A helical minibinder on a Rhodospirillales protein

The surface we are looking at is a patch of strands and loops, where isoleucine, leucine and phenylalanine side chains lie among charged and polar neighbours. It belongs to our target, a Tat pathway signal sequence domain protein from Rhodospirillales, and a minibinder of 94 residues covers it.

Here is the target: MRGAGIFAAGIVYFAGASLAQTPAAEPAAPAPAAATAAEPISIELNKLEPQDKACRAYLVLSNPGGPDITDLKLDLILFSPEQIIERRIAVGLAPLPMGKTTVKLFDIDGQDCTKIGSVLINEVMACTGADGAVADCAKRITPTSRVNAKLFK

And here is the starting binder: GFDFEEILELLREYRRLIYEEMPDYPADPEQREDEFRRLDQAVWDAYEEAREEFGRNKYRFSREERRELRELLRELSRLYLELRRFVREYRRAQ

A model of the two together, with the target as the first chain:
């Protein structure tokens, strides 16, 4: 009558994967400084063209980071080559659709093009899209120039 | 003329504001903005007066007087830019 043979089951060591499954959490990389990482809104002073009684300025704008800008108004101060304030004007540069290069021109009545040494973007008077004010618009504006007159902020 | 003395007074006012008063900004933000607006307007008033004086009376100014006034207006324009930089930095700190 029956002898029960107990087969010894081999003990399989399970390595505690729980100690290895949670490597030290990588510390979250510090967020980059938002002020330096903002996608630029490019404004290039491309041409100054004499007219009979005006100076025609050509600006080339782009806003690849969006959103679409439906109102963009700048307060500009014009300086002579001798660094004397000549004139203060407000210009409207909208619309500026996202991802499109836009050319805007305006006439500066009574202005001699050769008397423009530099142009200061003094204030951003308006910068709005469909959903209201465009975040960090003034910081994102990146002026350049292809002519002798400088564009700066 | 009156233009020289008025411009010199504006230069003195701007120097005082930038170097003596702005480090101790007003506690009232509205008063601060009113002061910046007033000085901004004073620069434009002085500039427009100088332009009109030259335009209407160019025969009354010697070559040397024109050079002197242009140098004073250049100094005023330079101090205006310094004030604008200071105002921008001040607003950022708010």
């Amino acid at each position: 009558m029956r002898g029960a043979g107990i087969f010894a089951a081999g003990i399989v060591y399970f390595a505690g994967a729980s100690l290895a499954q949670t490597p030290a959490a990588e510390p979250a990389a510090p967020a980059p400084a938002a002020a330096t990482a903002a996608e630029p809104i490019s404004i290039e002073l491309n041409k100054l063209e004499p007219q009979d009684k005006a100076c025609r300025a050509y600006l080339v704008l782009s806003n690849p980071g969006g959103p679409d800008i439906t109102d963009l108004k700048l307060d500009l101060i014009l300086f002579s080559p001798e660094q004397i304030i000549e004139r203060r004007i407000a210009v409207g540069l909208a619309p500026l659709p996202m991802g499109k290069t836009t050319v805007k021109l305006f006439d500066i009545d009574g202005q001699d093009c050769t008397k423009i040494g530099s142009v200061l973007i003094n204030e951003v008077m308006a910068c709005t899209g469909a959903d209201g004010a465009v975040a960090d618009c003034a910081k994102r504006i990146t002026p350049t120039s292809r002519v002798n007159a400088k564009l700066f902020k | 003329g009156f233009d020289f003395e008025e411009i010199l007074e504006l230069l003195r006012e701007y120097r005082r504001l930038i170097y003596e008063e702005m480090p101790d900004y007003p506690a009232d933000p509205e008063q601060r903005e009113d002061e910046f607006r007033r000085l901004d307007q004073a620069v434009w008033d002085a500039y427009e007066e100088a332009r009109e004086e030259f335009g209407r009376n160019k025969y009354r100014f010697s070559r040397e007087e024109r050079r002197e006034l242009r140098e004073l207006l250049r100094e005023l324009s330079r101090l205006y830019l310094e004030l604008r930089r200071f105002v921008r930095e001040y607003r950022r700190a708010q």

Nobody has measured binding here; every structure and every effect comes from computation.

The binder meets the target with its second and third helices. From the second, Trp44 and Tyr47 rest on target Ile85, while Asp40 pairs with target Arg88. From the third, Ser77, Tyr80 and Leu81 cover the area around target Ile77, Phe79 and Ile85. We build each mutant on the best design so far, which we call the baseline.

We begin with D40A/R91E. Binder Asp40 has that salt bridge to target Arg88, and binder Arg91, on the third helix, only grazes target Glu123. One would expect this mutant to bind more weakly than the baseline. It cannot be placed reliably on the target. Losing a salt bridge could hurt, as could putting one acid near another, but we cannot separate the two. We keep the starting design.

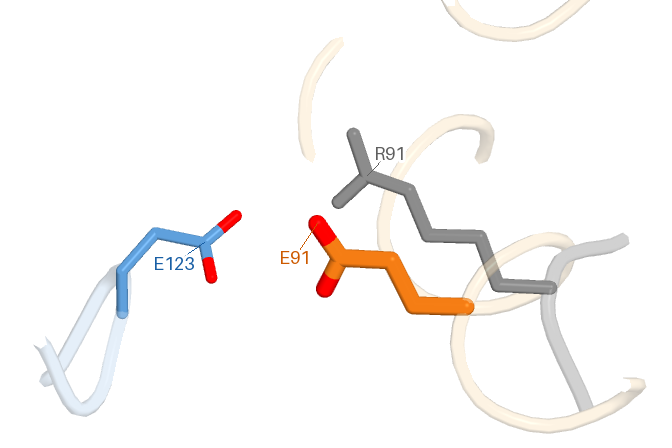
R91E is laid onto the earlier pose beside target Glu123, with the old side chain gray, the new one orange and the target blue. In every panel, a dashed line is a polar contact in that particular model; a bond that most other predictions lack is treated as absent in the text.

R74H changes a third-helix arginine that lies against the target loop of Glu82, Gln83 and Ile84. The modelled complex holds together less tightly than the baseline. Its arrangement is uncertain, so we can only suppose that histidine lacks the reach or steady positive charge that suits this loop.

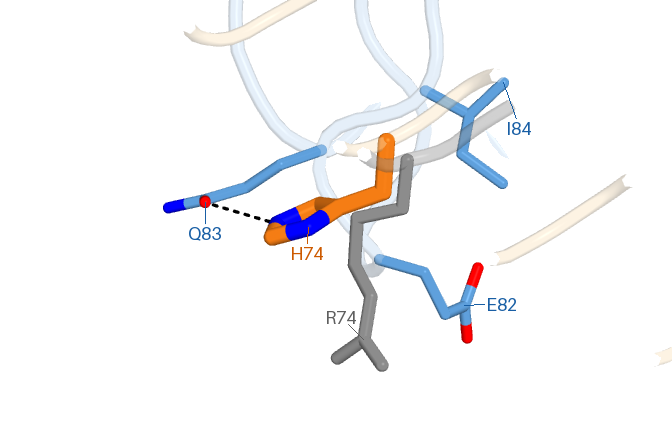
R74H is shown with target Glu82, Gln83 and Ile84.

Now take W44Y/Y80F/V87K. Binder Trp44 and Tyr80 both touch target Ile77 and Ile85, and the tryptophan also meets target Arg88. Val87, on the binder's third helix, has no lasting contact. The combination is predicted to enhance affinity greatly, and it becomes our baseline.

Tyr44 sits against target Ile85 and Arg88 and hydrogen bonds to that arginine's backbone. Phe80 keeps the isoleucines and adds target Asn122, while Lys87 forms a salt bridge with target Glu123. Elsewhere, binder Asp40 gains a hydrogen bond to Asn122, though it nears the like charge of target Asp75. Binder Arg84 trades its hydrogen bonding with Asn122 for contact with target Leu120, and binder Arg70 leaves target Ile84. Better ring fit and the new charge pair may both contribute.

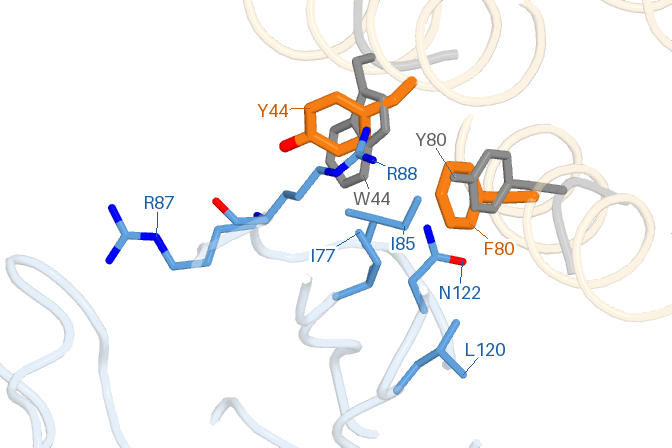
Y80F and W44Y appear among target Ile77, Ile85, Arg88 and Asn122.

R74G/R91A changes binder Arg74, which now leans on target Ile84, and binder Arg91, which now forms a salt bridge with target Glu123. We would expect much weaker binding than the baseline's. No dependable pose emerges. Both long side chains are gone, and glycine tends to loosen a helix, so there are several plausible causes.

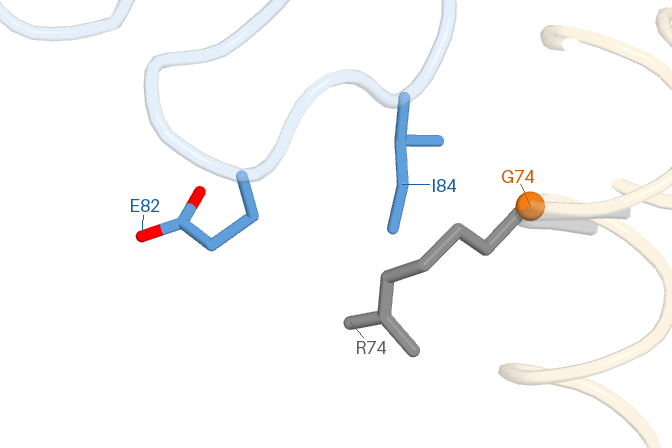
R74G is overlaid on the earlier pose, near target Glu82 and Ile84.

Y44L replaces the second-helix tyrosine that touches target Ile85 and bonds to the backbone of target Arg88. The computed complex is far less tight than the baseline. Leucine reaches target Ile77 and Arg88, but has no hydroxyl to offer the backbone. Binder Phe80 picks up target Phe79, yet binder Asp40 loses its links to target Arg88 and Asn122. This suggests that the tyrosine also supports the polar contacts around it.

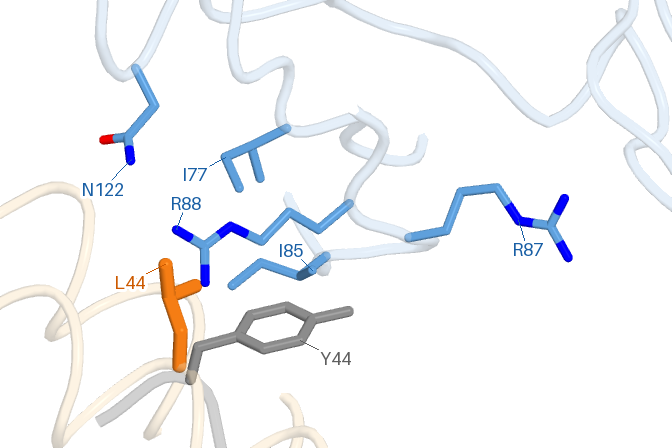
Y44L is seen with target Ile77, Ile85, Arg88 and Asn122.

On the third helix we try R84L. This arginine lies on target Leu120 and Phe152 and hydrogen bonds to the backbone of target Lys153. The mutation is predicted to reduce affinity sharply. With no trustworthy pose to inspect, we can only guess that a short, branched side chain fails to span the same surface.

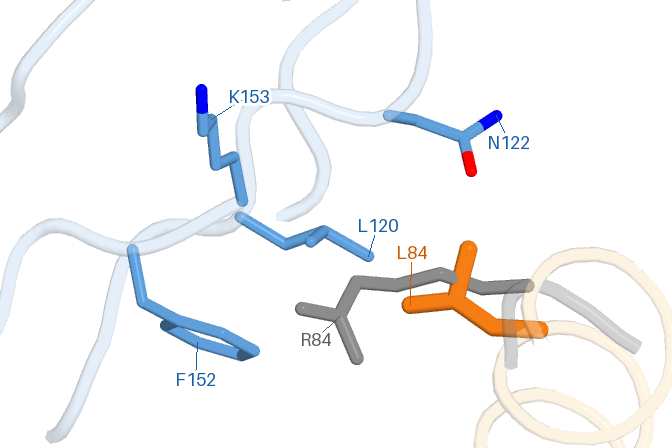
R84L is drawn with target Leu120, Asn122, Phe152 and Lys153.

Y44D/R74L/F80I alters binder Tyr44, on target Ile85 and Arg88; binder Arg74, on target Ile84; and binder Phe80, on target Ile77, Ile85 and Asn122. One would expect this mutant to bind far more weakly than the baseline. Its position on the target is unresolved. Removing both rings and bringing an acid toward the isoleucines probably spoils the packing, though no single mutation can take the blame.

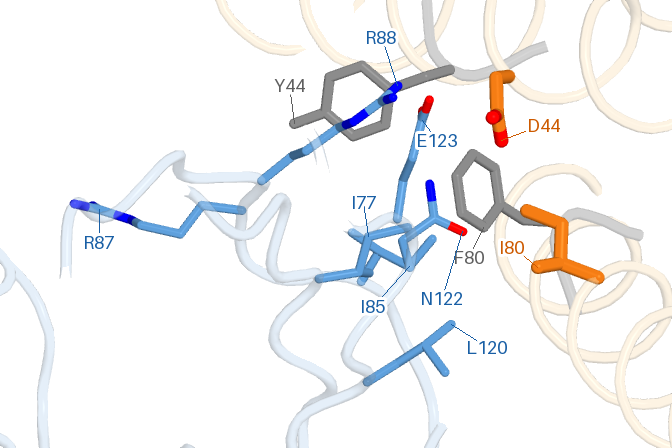
F80I and Y44D are shown with target Ile77, Ile85, Arg88 and Asn122.

With R84F we change the binder arginine that contacts target Leu120, Phe152 and Lys153. The modelled complex is tighter than the baseline, so we carry this mutation forward. Phe84 settles against target Leu120, Asn122 and Lys153, without the backbone hydrogen bond. Since leucine fares badly here, hydrophobicity alone is an unlikely explanation. The site may prefer a broad, flat group, which both the ring and the tip of arginine provide.

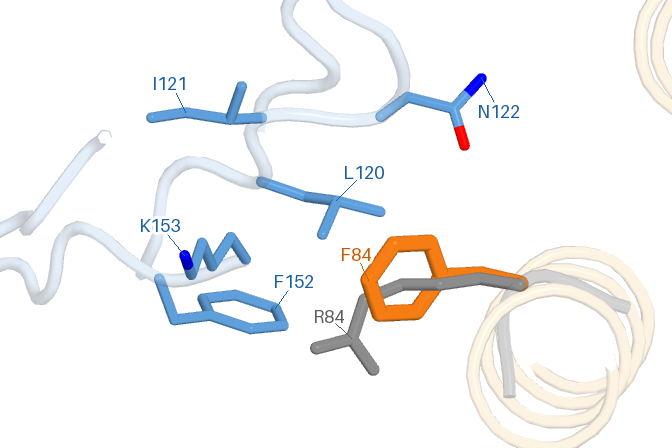
R84F appears beside target Leu120, Asn122, Phe152 and Lys153.

L17I takes us to the binder's first helix, where Leu17 makes no persistent contact with the target. It is predicted to leave affinity about the same. Isoleucine also stays clear of the target, as we might expect for a conservative swap away from the interface. We keep leucine.

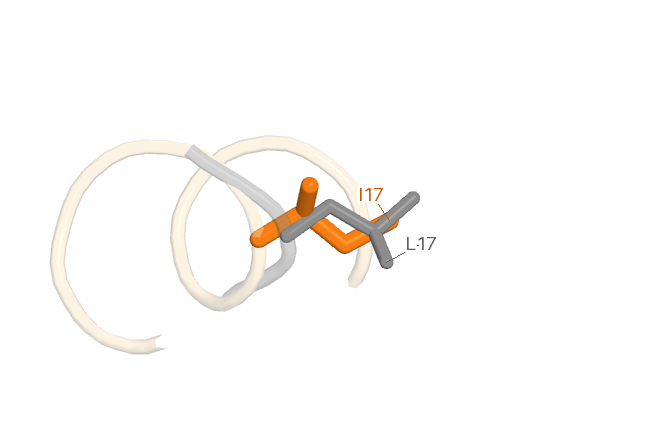
L17I is shown with no target residue near enough to draw.

Next comes Y47F/Y90W. Binder Tyr47 touches target Ile85 and hydrogen bonds to its backbone, while Tyr90, on the third helix, has no regular partner on the target. We would expect tighter binding, and this mutant becomes the baseline. The binder shifts, and Phe47 gives up the hydrogen bond but lies against both target Ile84 and Ile85. Trp90 remains unengaged. A nonpolar ring plausibly suits those isoleucines, although we cannot exclude an indirect contribution from the tryptophan.

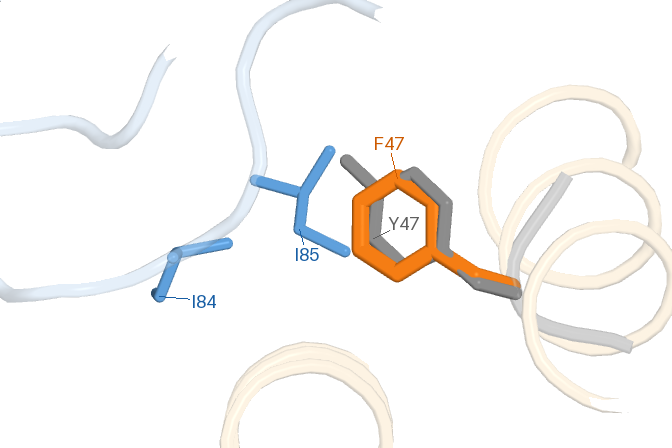
Y47F is shown at target Ile84 and Ile85, with the old binder laid onto the new pose.

In D24V/F84Q, binder Asp24 is a first-helix residue without a stable target contact, and binder Phe84 covers target Leu120, Asn122 and Lys153. The computed complex is much less tight than the baseline. Val24 stays off the target, and Gln84 retains only Leu120. The pose moves, and binder Asp40 loses its salt bridge and hydrogen bond. Exchanging the ring for a smaller, polar amide seems the likelier cause, but it is not tested alone.

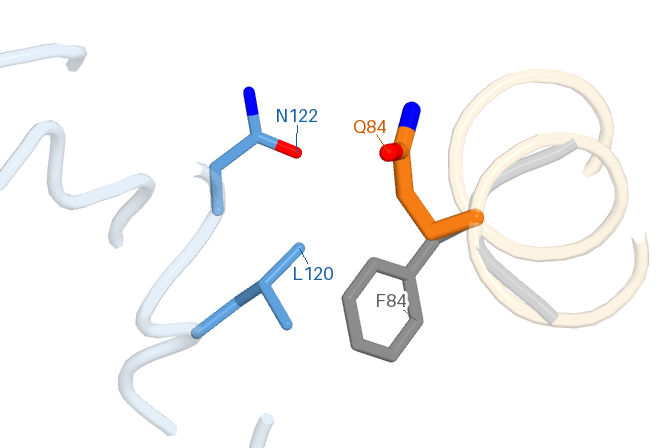
F84Q is drawn near target Leu120 and Asn122, with the old binder superimposed on the new pose.

Y44W/F47Y/F80Y restores the starting residues at the binder rings surrounding target Ile85, which between them also touch target Ile77, Ile84, Arg88 and Asn122. This is predicted to reduce affinity greatly. Trp44 lacks the bond to the backbone of target Arg88, the pose changes, and binder Arg51 loses its hold on the backbone of target Ile85 and Glu86. Notice that Tyr47 regains its backbone bond, and Tyr80 bonds to target Arg88 and Asn122. New hydrogen bonds need not mean a better design, perhaps because hydroxyls must shed water and find room to make them.

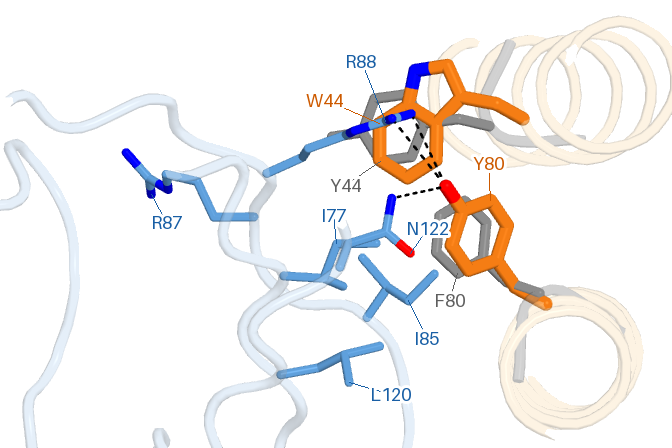
F80Y and Y44W appear with target Ile77, Ile85, Arg88 and Asn122.

R85W/A93Y changes two residues on the binder's third helix, neither in sustained contact with the target. One would expect this mutant to bind about as tightly as the baseline. The pose shifts, but neither ring finds a lasting partner, so the added bulk seems to buy nothing. The baseline stands.

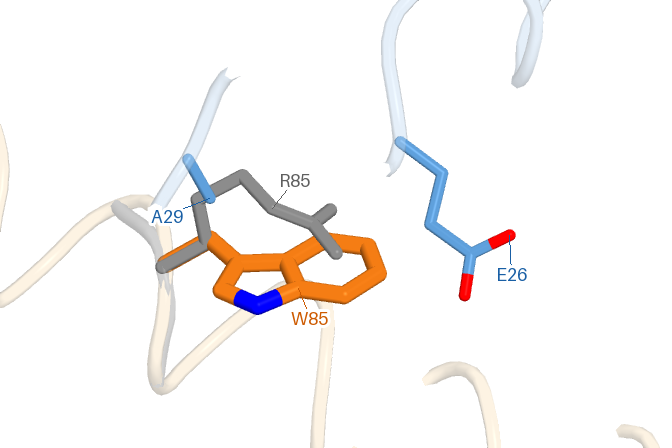
R85W is shown with target Glu26 and Ala29, the old binder laid onto the new pose.

R85K/A93N puts polar side chains at those same unengaged binder positions. The modelled complex is less tight than the baseline. Again the binder moves and neither residue holds on to the target, so the contacts do not explain the loss.

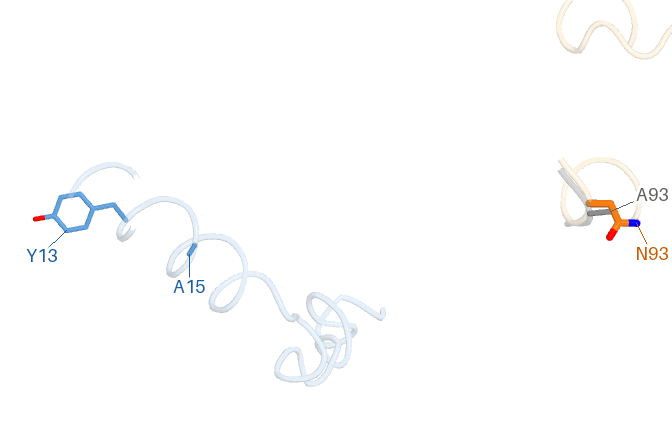
A93N is drawn with target Tyr13 and Ala15.

R78W/F80V/A93F also lies on the third helix. Of these binder residues, only Phe80 consistently meets the target, at Ile77, Ile85 and Asn122. The set is predicted to reduce affinity. In a shifted pose, Val80 reaches only Ile85, and the new rings make no steady contact. Valine is probably too small to fill the space, though the other mutations may matter too.

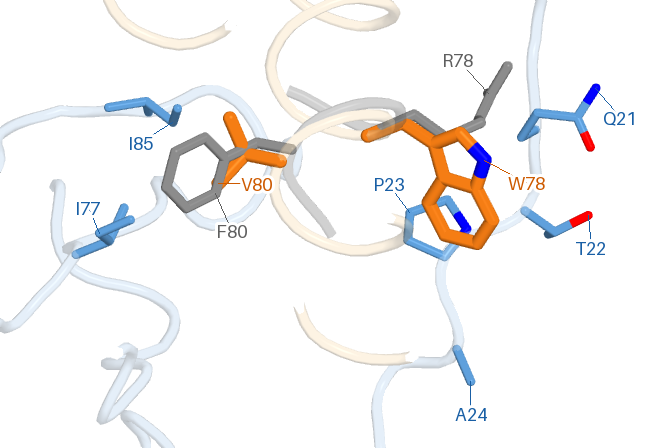
F80V and R78W appear with target Gln21 through Ala24, Ile77 and Ile85, the old binder overlaid on the new pose.

Consider L81E/R91K. Binder Leu81 nestles against target Phe79 and Phe152, and binder Arg91 pairs with target Glu123. We would expect far weaker binding than the baseline's. No reliable placement is found. Lysine keeps the positive charge, so suspicion falls mainly on pressing a carboxylate against nonpolar rings, although that mutation is not isolated.

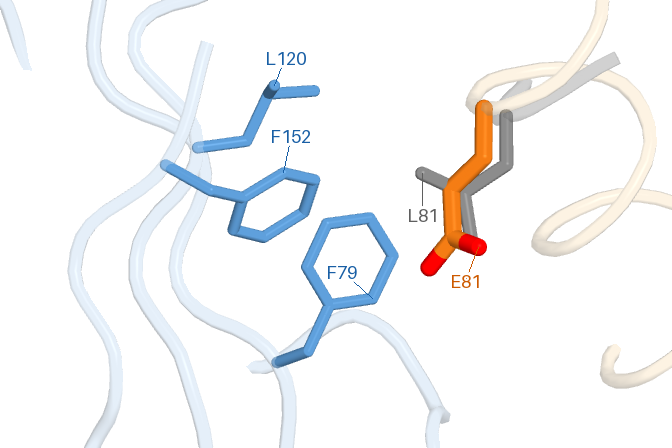
L81E is laid onto the earlier pose beside target Phe79, Leu120 and Phe152.

Our best design therefore carries W44Y/Y47F/Y80F/R84F/V87K/Y90W. Its interface is modelled with confidence, and it is predicted to bind far better than the starting binder.

Here is its sequence: GFDFEEILELLREYRRLIYEEMPDYPADPEQREDEFRRLDQAVYDAFEEAREEFGRNKYRFSREERRELRELLRELSRLFLELFRFKREWRRAQ

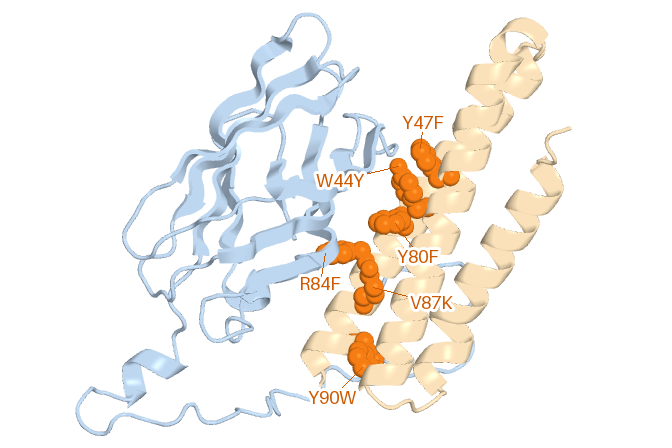
The whole final complex has the target in pale blue, the binder in pale orange and the side chains that differ from the start as orange spheres.

So what does this target want? The predictions favor an aromatic core on the binder: tyrosine at 44, able to bond to the backbone of target Arg88, and phenylalanines at 47 and 80 over the target's isoleucines, though those two are only tested alongside other mutations. They also favor phenylalanine at binder position 84, against target Leu120, and keeping leucine at 81, against target Phe79 and Phe152.

Around that core, the favored binder keeps Asp40 facing target Arg88, Lys87 and Arg91 facing target Glu123, and Arg74 along target Ile84. Its Arg51, Ser77 and Arg88 hydrogen bond to the target's backbone, although none of them is varied here. The predictions argue against shrinking the core rings, putting acids on the hydrophobic patch or shortening binder Arg74, and they show no gain from adding bulk at binder positions 85 and 93.